The target is the protein translation factor SUI1 homolog from a Thorarchaeota archaeon.

Target sequence: MCPNCGLPTDLCVCETIAQEEARITVSIERRKWGRLTTIVEGFDKSIDLGDLATKLKAKLACGGAAKHGHIELQGDHRGVIGEVLAKLGFPDEMVQIDWSFVSTGRG

Starting nanobody, numbered sequentially along the chain: EVQLVESGGGLVQPGRSLTLSCAASGFAVEFAVTTWYRQAPGKQRELVAFIRNKRTDYADSVKGRFTISRDNAKNSIYLQMNSLRPEDTALYYCAAILLALLGTRDYRPYWGQGTQVTVSS

The two are predicted to dock like this:
Amino acid sequence: MCPNCGLPTDLCVCETIAQEEARITVSIERRKWGRLTTIVEGFDKSIDLGDLATKLKAKLACGGAAKHGHIELQGDHRGVIGEVLAKLGFPDEMVQIDWSFVSTGRG
Amino acid sequence: EVQLVESGGGLVQPGRSLTLSCAASGFAVEFAVTTWYRQAPGKQRELVAFIRNKRTDYADSVKGRFTISRDNAKNSIYLQMNSLRPEDTALYYCAAILLALLGTRDYRPYWGQGTQVTVSS
Repeated sequence: MCPNCGLPTDLCVCETIAQEEARITVSIERRKWGRLTTIVEGFDKSIDLGDLATKLKAKLACGGAAKHGHIELQGDHRGVIGEVLAKLGFPDEMVQIDWSFVSTGRG
Repeated sequence: EVQLVESGGGLVQPGRSLTLSCAASGFAVEFAVTTWYRQAPGKQRELVAFIRNKRTDYADSVKGRFTISRDNAKNSIYLQMNSLRPEDTALYYCAAILLALLGTRDYRPYWGQGTQVTVSS
């Protein structure tokens, strides 16, 4: 137990404040048949990606899966996923959405 | 926003049991470390139990008597307190630390207002 904050040693960050920027990145990847996939990555290893993918699929009403180190969601969810992640406990400040992908207009 | 609301406290006789509840909103409990703390009059706040992912742990003083659990569907955390003793008398707080914020400069716990447990003859 940490004497300063009272948390177990493996949860305590009082004397080991990371200088790293924590980033969750959201981007788009084109798949076969012109389908778009939303890629969400950059999660800390303490996050259960299986649980998170299940929650995201339910809230976004889409298919998808947890993969090695990231989550894939069917469709382009960049417009709403930030709010969904914030409501799950991933503050907006930690989420960066890559808007540079441009659809060819087929949808 | 993030909110934690404890309930279930009360006055009980030694040897009896109580169940505390902590209803969370503004985050999903499975993506946080959720913790029960207690503070007795004139004493420092101390950790009672925590749950992180599928791991639980307890303060030595309550091991074998208290059980923390989580219901993800109800977004709630519970503390089952058995074999209560007068020294368990305290204000019990539910707290949460978002897993996404561990190891960052934005690290901060969120606290409920507490629920009083009094164990007395």

All structures and binding outcomes here come from computation, not from measurement.

Round 1 makes the changes E30D/R52I: a better binder, by prediction. In CDR1, Glu30 forms a salt bridge with Lys55 on a target helix. The shorter Asp30 keeps that bridge and also lies against the target's Asp51, despite their like charges. In CDR2, Arg52 only grazes the target's Leu11 and Ser46, and Ile52 makes no lasting contact. The contacts do not clearly explain the gain, and neither change can be credited alone. Both enter the reference, the best design so far, on which each new variant is built and against which it is judged.

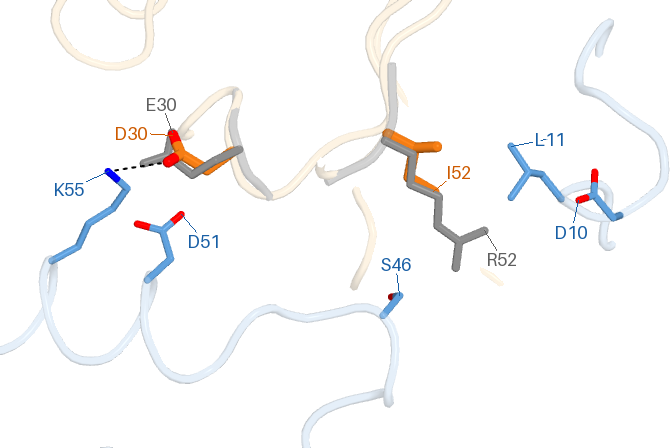
E30D/R52I, with old side chains in gray, new ones in orange, and target residues Asp10, Leu11, Ser46, Asp51 and Lys55 in blue. Here and below, any dashes link polar atoms that lie close in one sampled model; only those that persist from model to model count as bonds in the text.

According to the prediction, L99M in round 2 makes the binder no better or worse at holding the target. Leucine and methionine at this CDR3 position both rest on the target's loop residues Ser46 and Ile47, suggesting that either medium-sized hydrophobic side chain serves. The reference keeps Leu99.

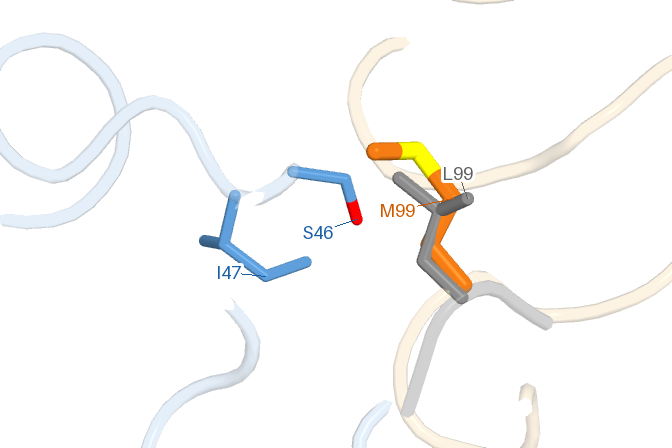
L99M beside target residues Ser46 and Ile47.

With the reference as the baseline, A28Y in round 3 sharply lowers predicted affinity for the target. Ala28 in CDR1 sits against the target's Leu88, and their backbones share a hydrogen bond. The tyrosine variant cannot be placed reliably on the target. Backbones that approach so closely probably leave little room for an aromatic ring, and Ala28 stays.

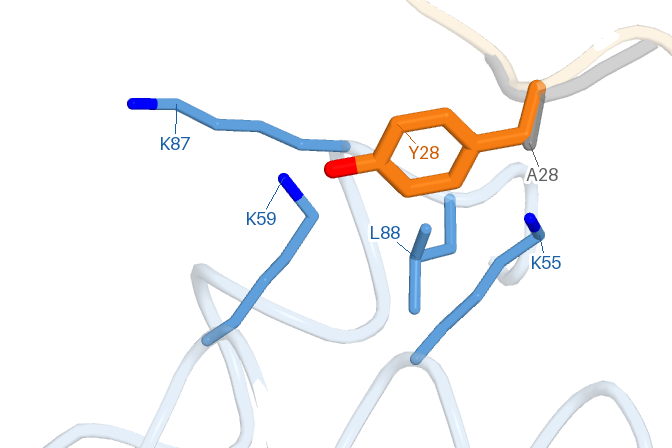
A28Y laid onto the earlier design's pose, with target residues Lys55, Lys59, Lys87 and Leu88.

If the binder undergoes F31W, as in round 4, its complex with the target is expected to form far less readily. Phe31 in CDR1 nestles among the target's Ile47, Asp51, Leu52, Lys55 and Phe90, where hydrophobic side chains lie next to charged ones. With tryptophan, no dependable binding mode emerges. The larger double ring may not fit the space that phenylalanine fills, and the change is dropped.

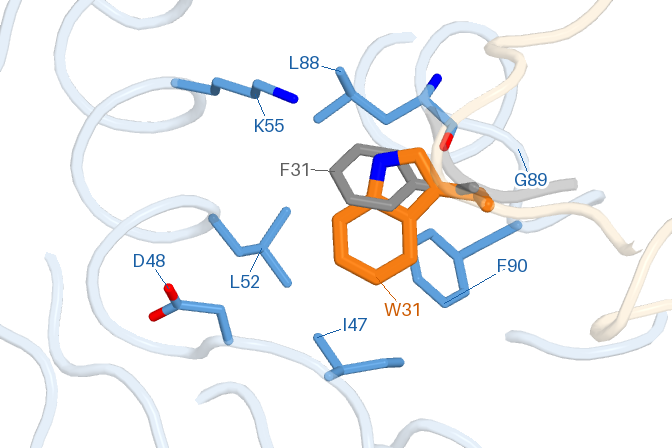
F31W among target residues including Ile47, Leu52, Lys55, Leu88 and Phe90.

Round 5 tries F31R: a far worse binder in the model. The phenyl ring that meets the target's Ile47, Leu52 and Phe90 gives way to a flexible, charged side chain, and the arrangement of the complex becomes uncertain. Burying a charge among these nonpolar groups is likely to be costly, even with the target's Asp51 nearby. Phe31 is retained.

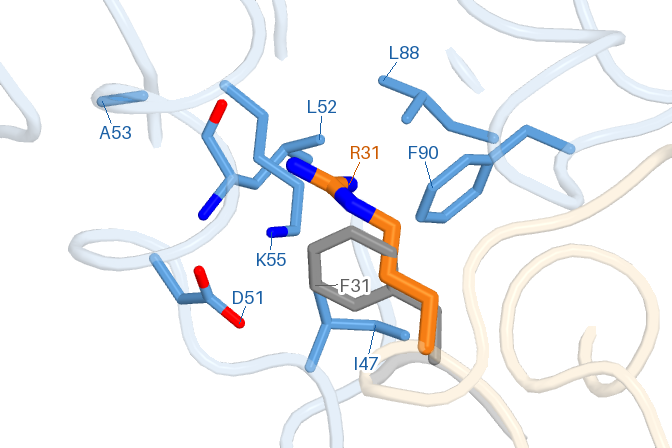
F31R laid onto the earlier design's pose, near target residues Ile47, Asp51, Leu52, Lys55 and Phe90.

The prediction for round 6 is that R105K leaves the binder about as good at holding the target. Neither arginine nor lysine at this CDR3 position keeps a steady contact in this comparison, and the positive charge is conserved, which fits the neutral result. Arg105 remains in the reference.

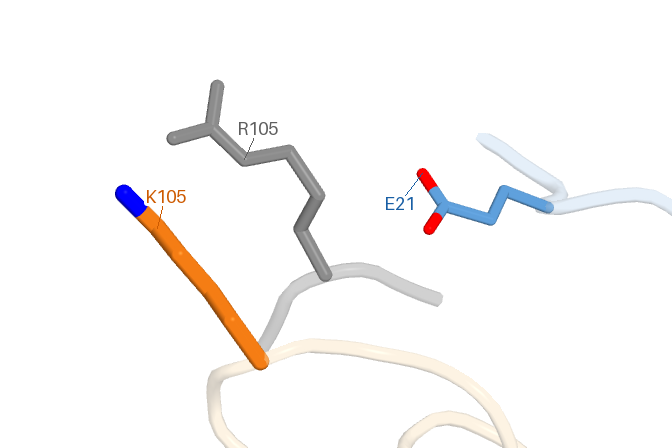
R105K with target residue Glu21.

Relative to the reference, T35R/L98I in round 7 greatly lowers computed affinity. Thr35 in CDR1 lightly brushes the target's Leu7, while Leu98 in CDR3 lies on the target's loop at Gly89 and Pro91. The variant has no trustworthy pose. A long, charged arginine may crowd the region around Leu7, or isoleucine's branching near the backbone may spoil the fit on the loop. The round cannot separate these possibilities, and neither change is kept.

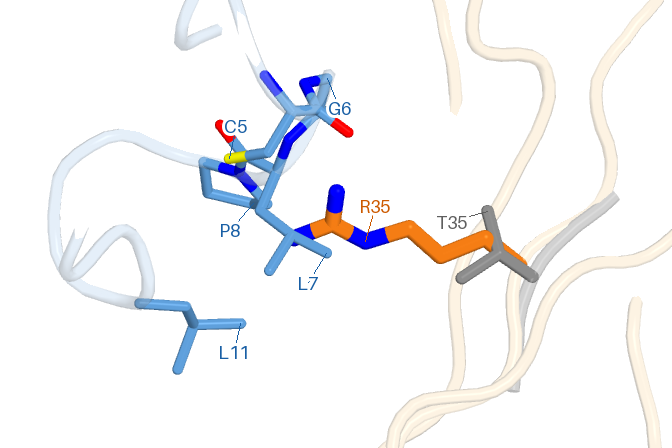
T35R laid onto the earlier design's pose, with target residues Cys5, Gly6, Leu7, Pro8 and Leu11.

With T104F in round 8, the complex is predicted to form much less readily. Thr104 in CDR3 has no persistent target contact in the reference, so no lost interaction explains the result, and the variant's placement is unresolved. The bulky ring might disturb the shape of the loop or its approach to the target. Thr104 stays.

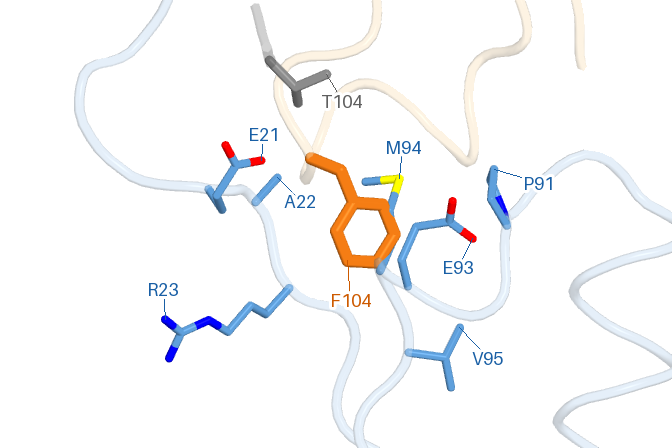
T104F laid onto the earlier design's pose, near target residues Glu21, Ala22, Arg23, Pro91 and Met94.

Round 9 introduces F31Y/I52P: a much poorer binder, as computed. No reliable complex is available to inspect. Tyrosine adds a hydroxyl to the ring that sits among the target's Ile47, Leu52 and Phe90, where a polar group may lack a partner. The binder's Ile52 has no steady contact to lose, but proline restricts the backbone and could reshape CDR2. Either change or both may be responsible, and both are set aside.

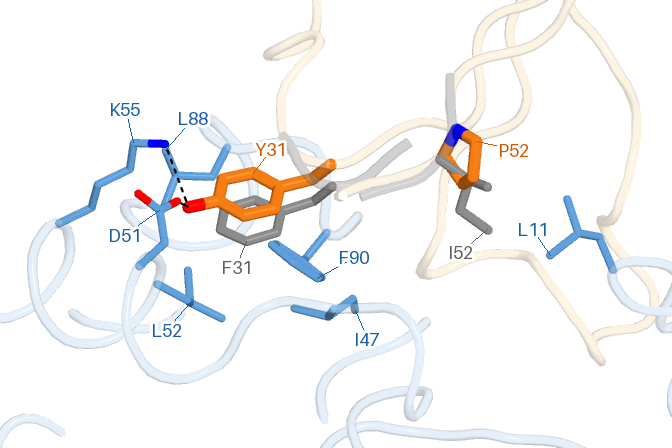
F31Y/I52P with target residues including Leu11, Ile47, Leu52, Lys55 and Phe90.

According to the model, L101M/T104I in round 10 makes the binder far worse at holding the target. Leu101 in CDR3 touches both Pro91 and Met94 of the target. Met101 keeps only Pro91, Ile104 takes up the contact with Met94, and the binder shifts its position. Covering the same hydrophobic residues from different places does not seem to be equivalent, though neither change is tested alone. The reference is unchanged.

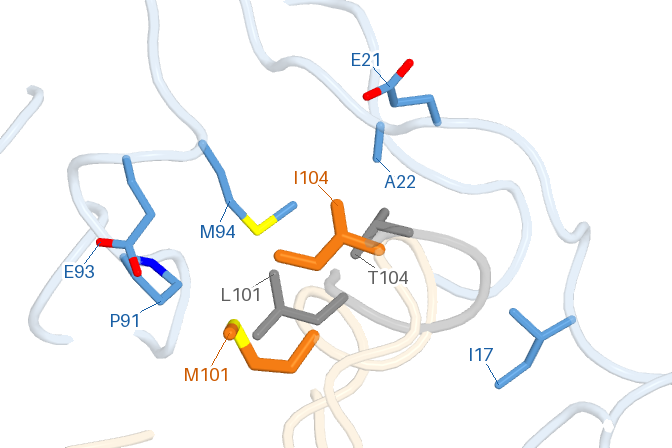
L101M/T104I with target residues including Ile17, Ala22, Pro91 and Met94.

Against the reference, G103V in round 11 raises predicted affinity for the target. Gly103 in CDR3 scarcely reaches the target's Ile17. Val103 rests against Asp44 in a target loop, and the binder's neighboring Thr104 gains a contact with the target's Met94. The added packing is a plausible source of the gain, and replacing a flexible glycine may also steady CDR3. Val103 joins Asp30 and Ile52 in the reference.

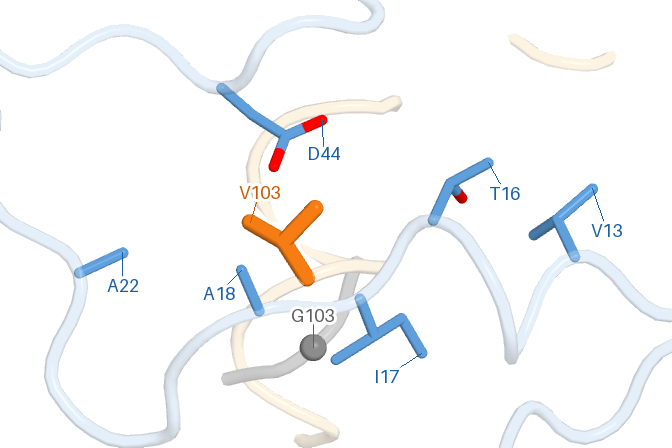
G103V with target residues Val13, Thr16, Ile17, Ala18, Ala22 and Asp44.

If the binder undergoes D30E/V103G in round 12, its complex is expected to form less readily. Glu30 preserves the salt bridge to the target's Lys55 but no longer touches Asp51. Gly103 makes a backbone hydrogen bond with the target's Ala18, yet the packing on the target's Asp44 disappears, as does that of the binder's Thr104 on Met94. Undoing round 11 could account for the loss by itself, so this round does not establish a preference at position 30. Asp30 and Val103 are kept.

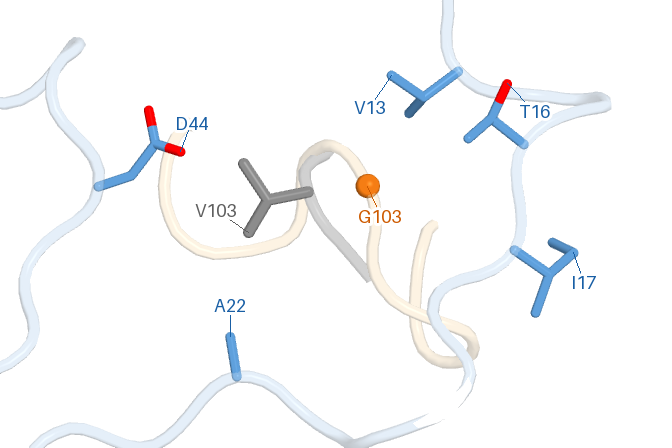
V103G with target residues Val13, Thr16, Ile17, Ala22 and Asp44.

Round 13 tests A100L: a far weaker binder, by prediction. The methyl group of Ala100 in CDR3 tucks against the target's Phe90 and Met94. Leucine would suit these neighbors chemically, but the variant finds no convincing position on the target. Size is therefore the likelier problem, and Ala100 stays.

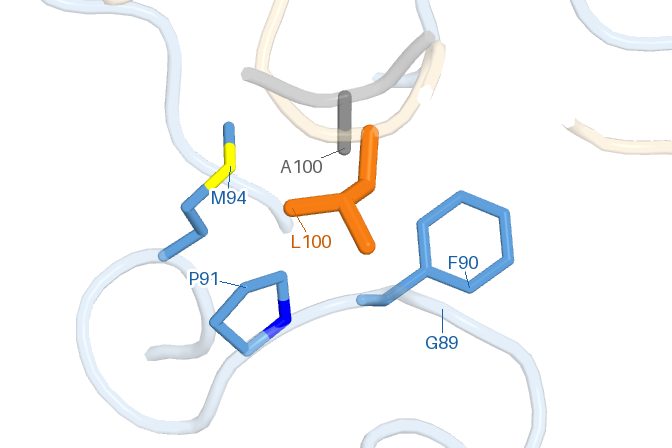
A100L laid onto the earlier design's pose, with target residues Gly89, Phe90, Pro91 and Met94.

In round 14, D30I/R105M/Y107G is predicted to make the binder much worse at holding the target. In the current reference, Asp30 pairs with the target's Lys55, while in CDR3 Arg105 now hydrogen-bonds to the target's Asn4 and Tyr107 leans on its Cys5. The changes remove the carboxylate, the hydrogen-bonding group and the ring that make these contacts, and no well-defined complex results. The loss cannot be assigned to any one change, and none is carried forward.

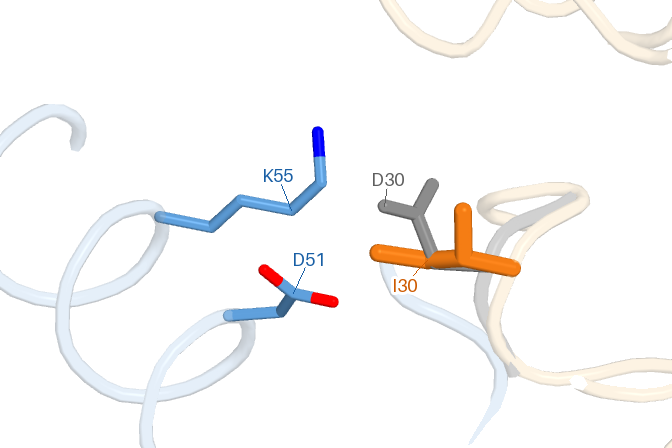
D30I beside target residues Asp51 and Lys55.

With the reference as the baseline, F27I/V103F in round 15 steeply lowers modelled affinity. Phe27 in CDR1 only skims the target's Lys87, Leu88 and Gly89, whereas Ile27 forms a backbone hydrogen bond with Lys87 and lies on Gly89. The binder's Phe31 also gains contact with the target's Leu88. In CDR3, however, Phe103 gives up valine's contact with the target's Asp44 and merely brushes Val13 and Gln19. That loss may outweigh the new CDR1 contacts, although the paired changes leave the cause open. Both are discarded.

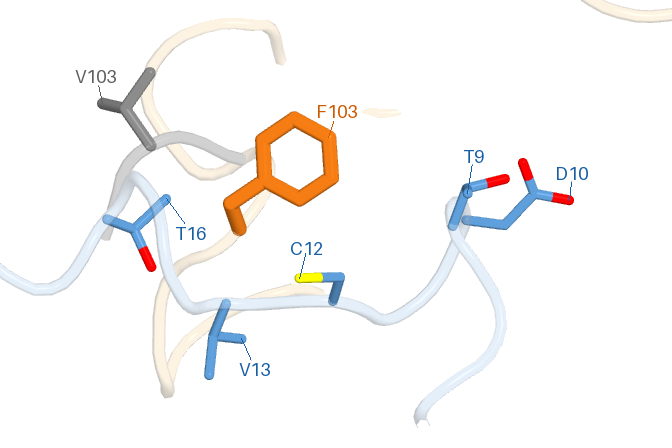
V103F with the old binder laid onto the new pose, near target residues Thr9, Asp10, Cys12, Val13 and Thr16.

When the binder takes V103R/D106N/Y107R in round 16, its complex is predicted to form more readily. Arg103 keeps valine's packing on the target's Asp44 and adds a salt bridge to it, although the target's Lys45 brings a like charge close. Neither Asp106 nor Asn106 holds a steady contact. Arg107 retains tyrosine's contact with the target's Cys5 and extends to Cys14. Elsewhere, the binder's framework Tyr37 gains a hydrogen bond to the backbone of the target's Gly6, while its Thr104 leaves the target's Met94. The salt bridge is an attractive explanation, but no variant isolates it. All three CDR3 changes enter the reference.

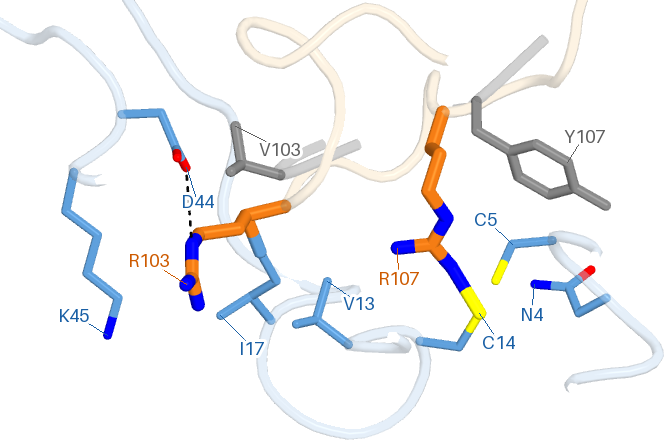
V103R/Y107R with target residues including Asn4, Cys5, Cys14, Asp44 and Lys45.

Round 17 brings G26V/D30W/F31K: a far worse binder, as modelled. All three positions lie in CDR1. Gly26 makes only glancing contact with the target's Ala86, Lys87 and Gly89, where valine adds bulk. Trp30 cannot form aspartate's salt bridge with the target's Lys55, and Lys31 puts a charge in place of the well-packed ring. The binder's placement is indeterminate. The result resembles that of F31R, but the other changes may contribute, and none is kept.

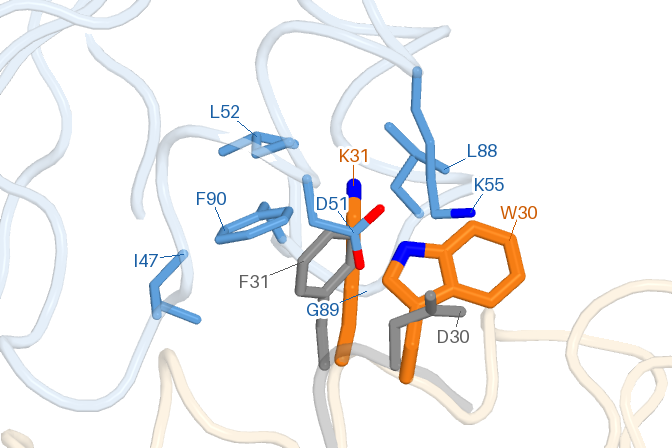
D30W/F31K laid onto the earlier design's pose, near target residues Ile47, Asp51, Leu52, Lys55 and Phe90.

According to the prediction, A100W in round 18 makes the binder far worse at holding the target. Trp100 keeps alanine's contacts with the target's Phe90 and Met94 and reaches Ala22 and Pro91 as well. Meanwhile the binder's Leu47, Ile97 and Leu101 lose their packing on the target's Pro8, Leu7 and Pro91, respectively. Together with A100L, this suggests that a large side chain here holds the surfaces apart, so that local contact comes at the expense of the wider fit. Ala100 is retained.

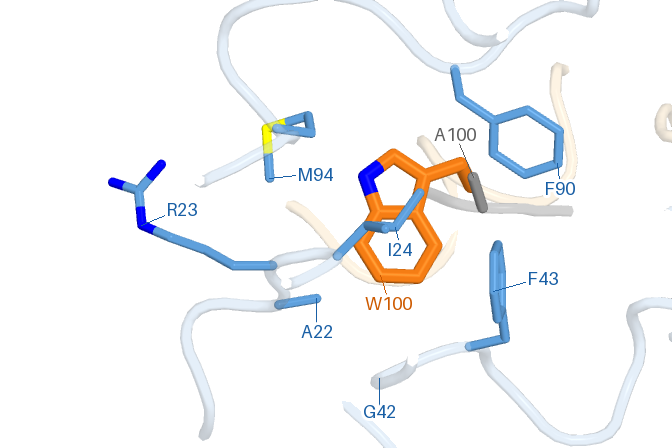
A100W with target residues including Ala22, Ile24, Phe43, Phe90 and Met94.

The best design overall is that of round 16, which differs from the start by E30D/R52I/G103R/D106N/Y107R. It is predicted to bind far better than the starting nanobody, and its interface is modelled with moderate confidence.

Final sequence: EVQLVESGGGLVQPGRSLTLSCAASGFAVDFAVTTWYRQAPGKQRELVAFIINKRTDYADSVKGRFTISRDNAKNSIYLQMNSLRPEDTALYYCAAILLALLRTRNRRPYWGQGTQVTVSS

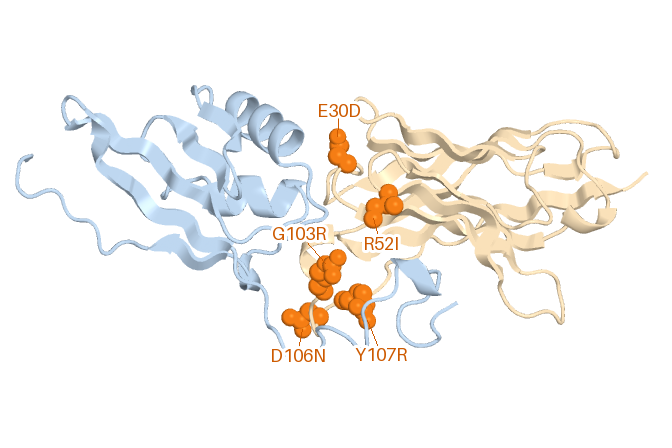
The whole final complex, with the target in pale blue, the binder in pale orange, and side chains that differ from the start as orange spheres.

For this target, the predictions favor closely fitted hydrophobic contacts supported by salt bridges. In CDR1, they favor a small Ala28 against the target's Leu88, an acidic residue at position 30 facing Lys55, and Phe31 among the target's Ile47, Leu52 and Phe90. In CDR3, the hydrophobic run from Ile97 to Leu101 covers the target's Leu7, Ile47, Gly89 to Pro91, and Met94. Position 99 accepts leucine or methionine, while position 100 does best with a small alanine. At position 103, the favored designs reach the target's Asp44, with valine or, alongside Asn106 and Arg107, with a salt-bridging arginine.

The binder's Tyr37, Leu47, Phe50 and Arg55 engage the target's N-terminal segment, with Arg55 bridging to Asp10, and its Asn53 hydrogen-bonds to the backbone of the target's Ser46. These positions are never varied, so their tolerance is unknown.

The predictions argue against bulk at binder positions 28 and 100, a larger ring or a positive charge at 31, and phenylalanine at 104. They also caution against judging a change by the contacts it adds, since a variant can gain contacts in one place, lose them in another, and fare much worse overall.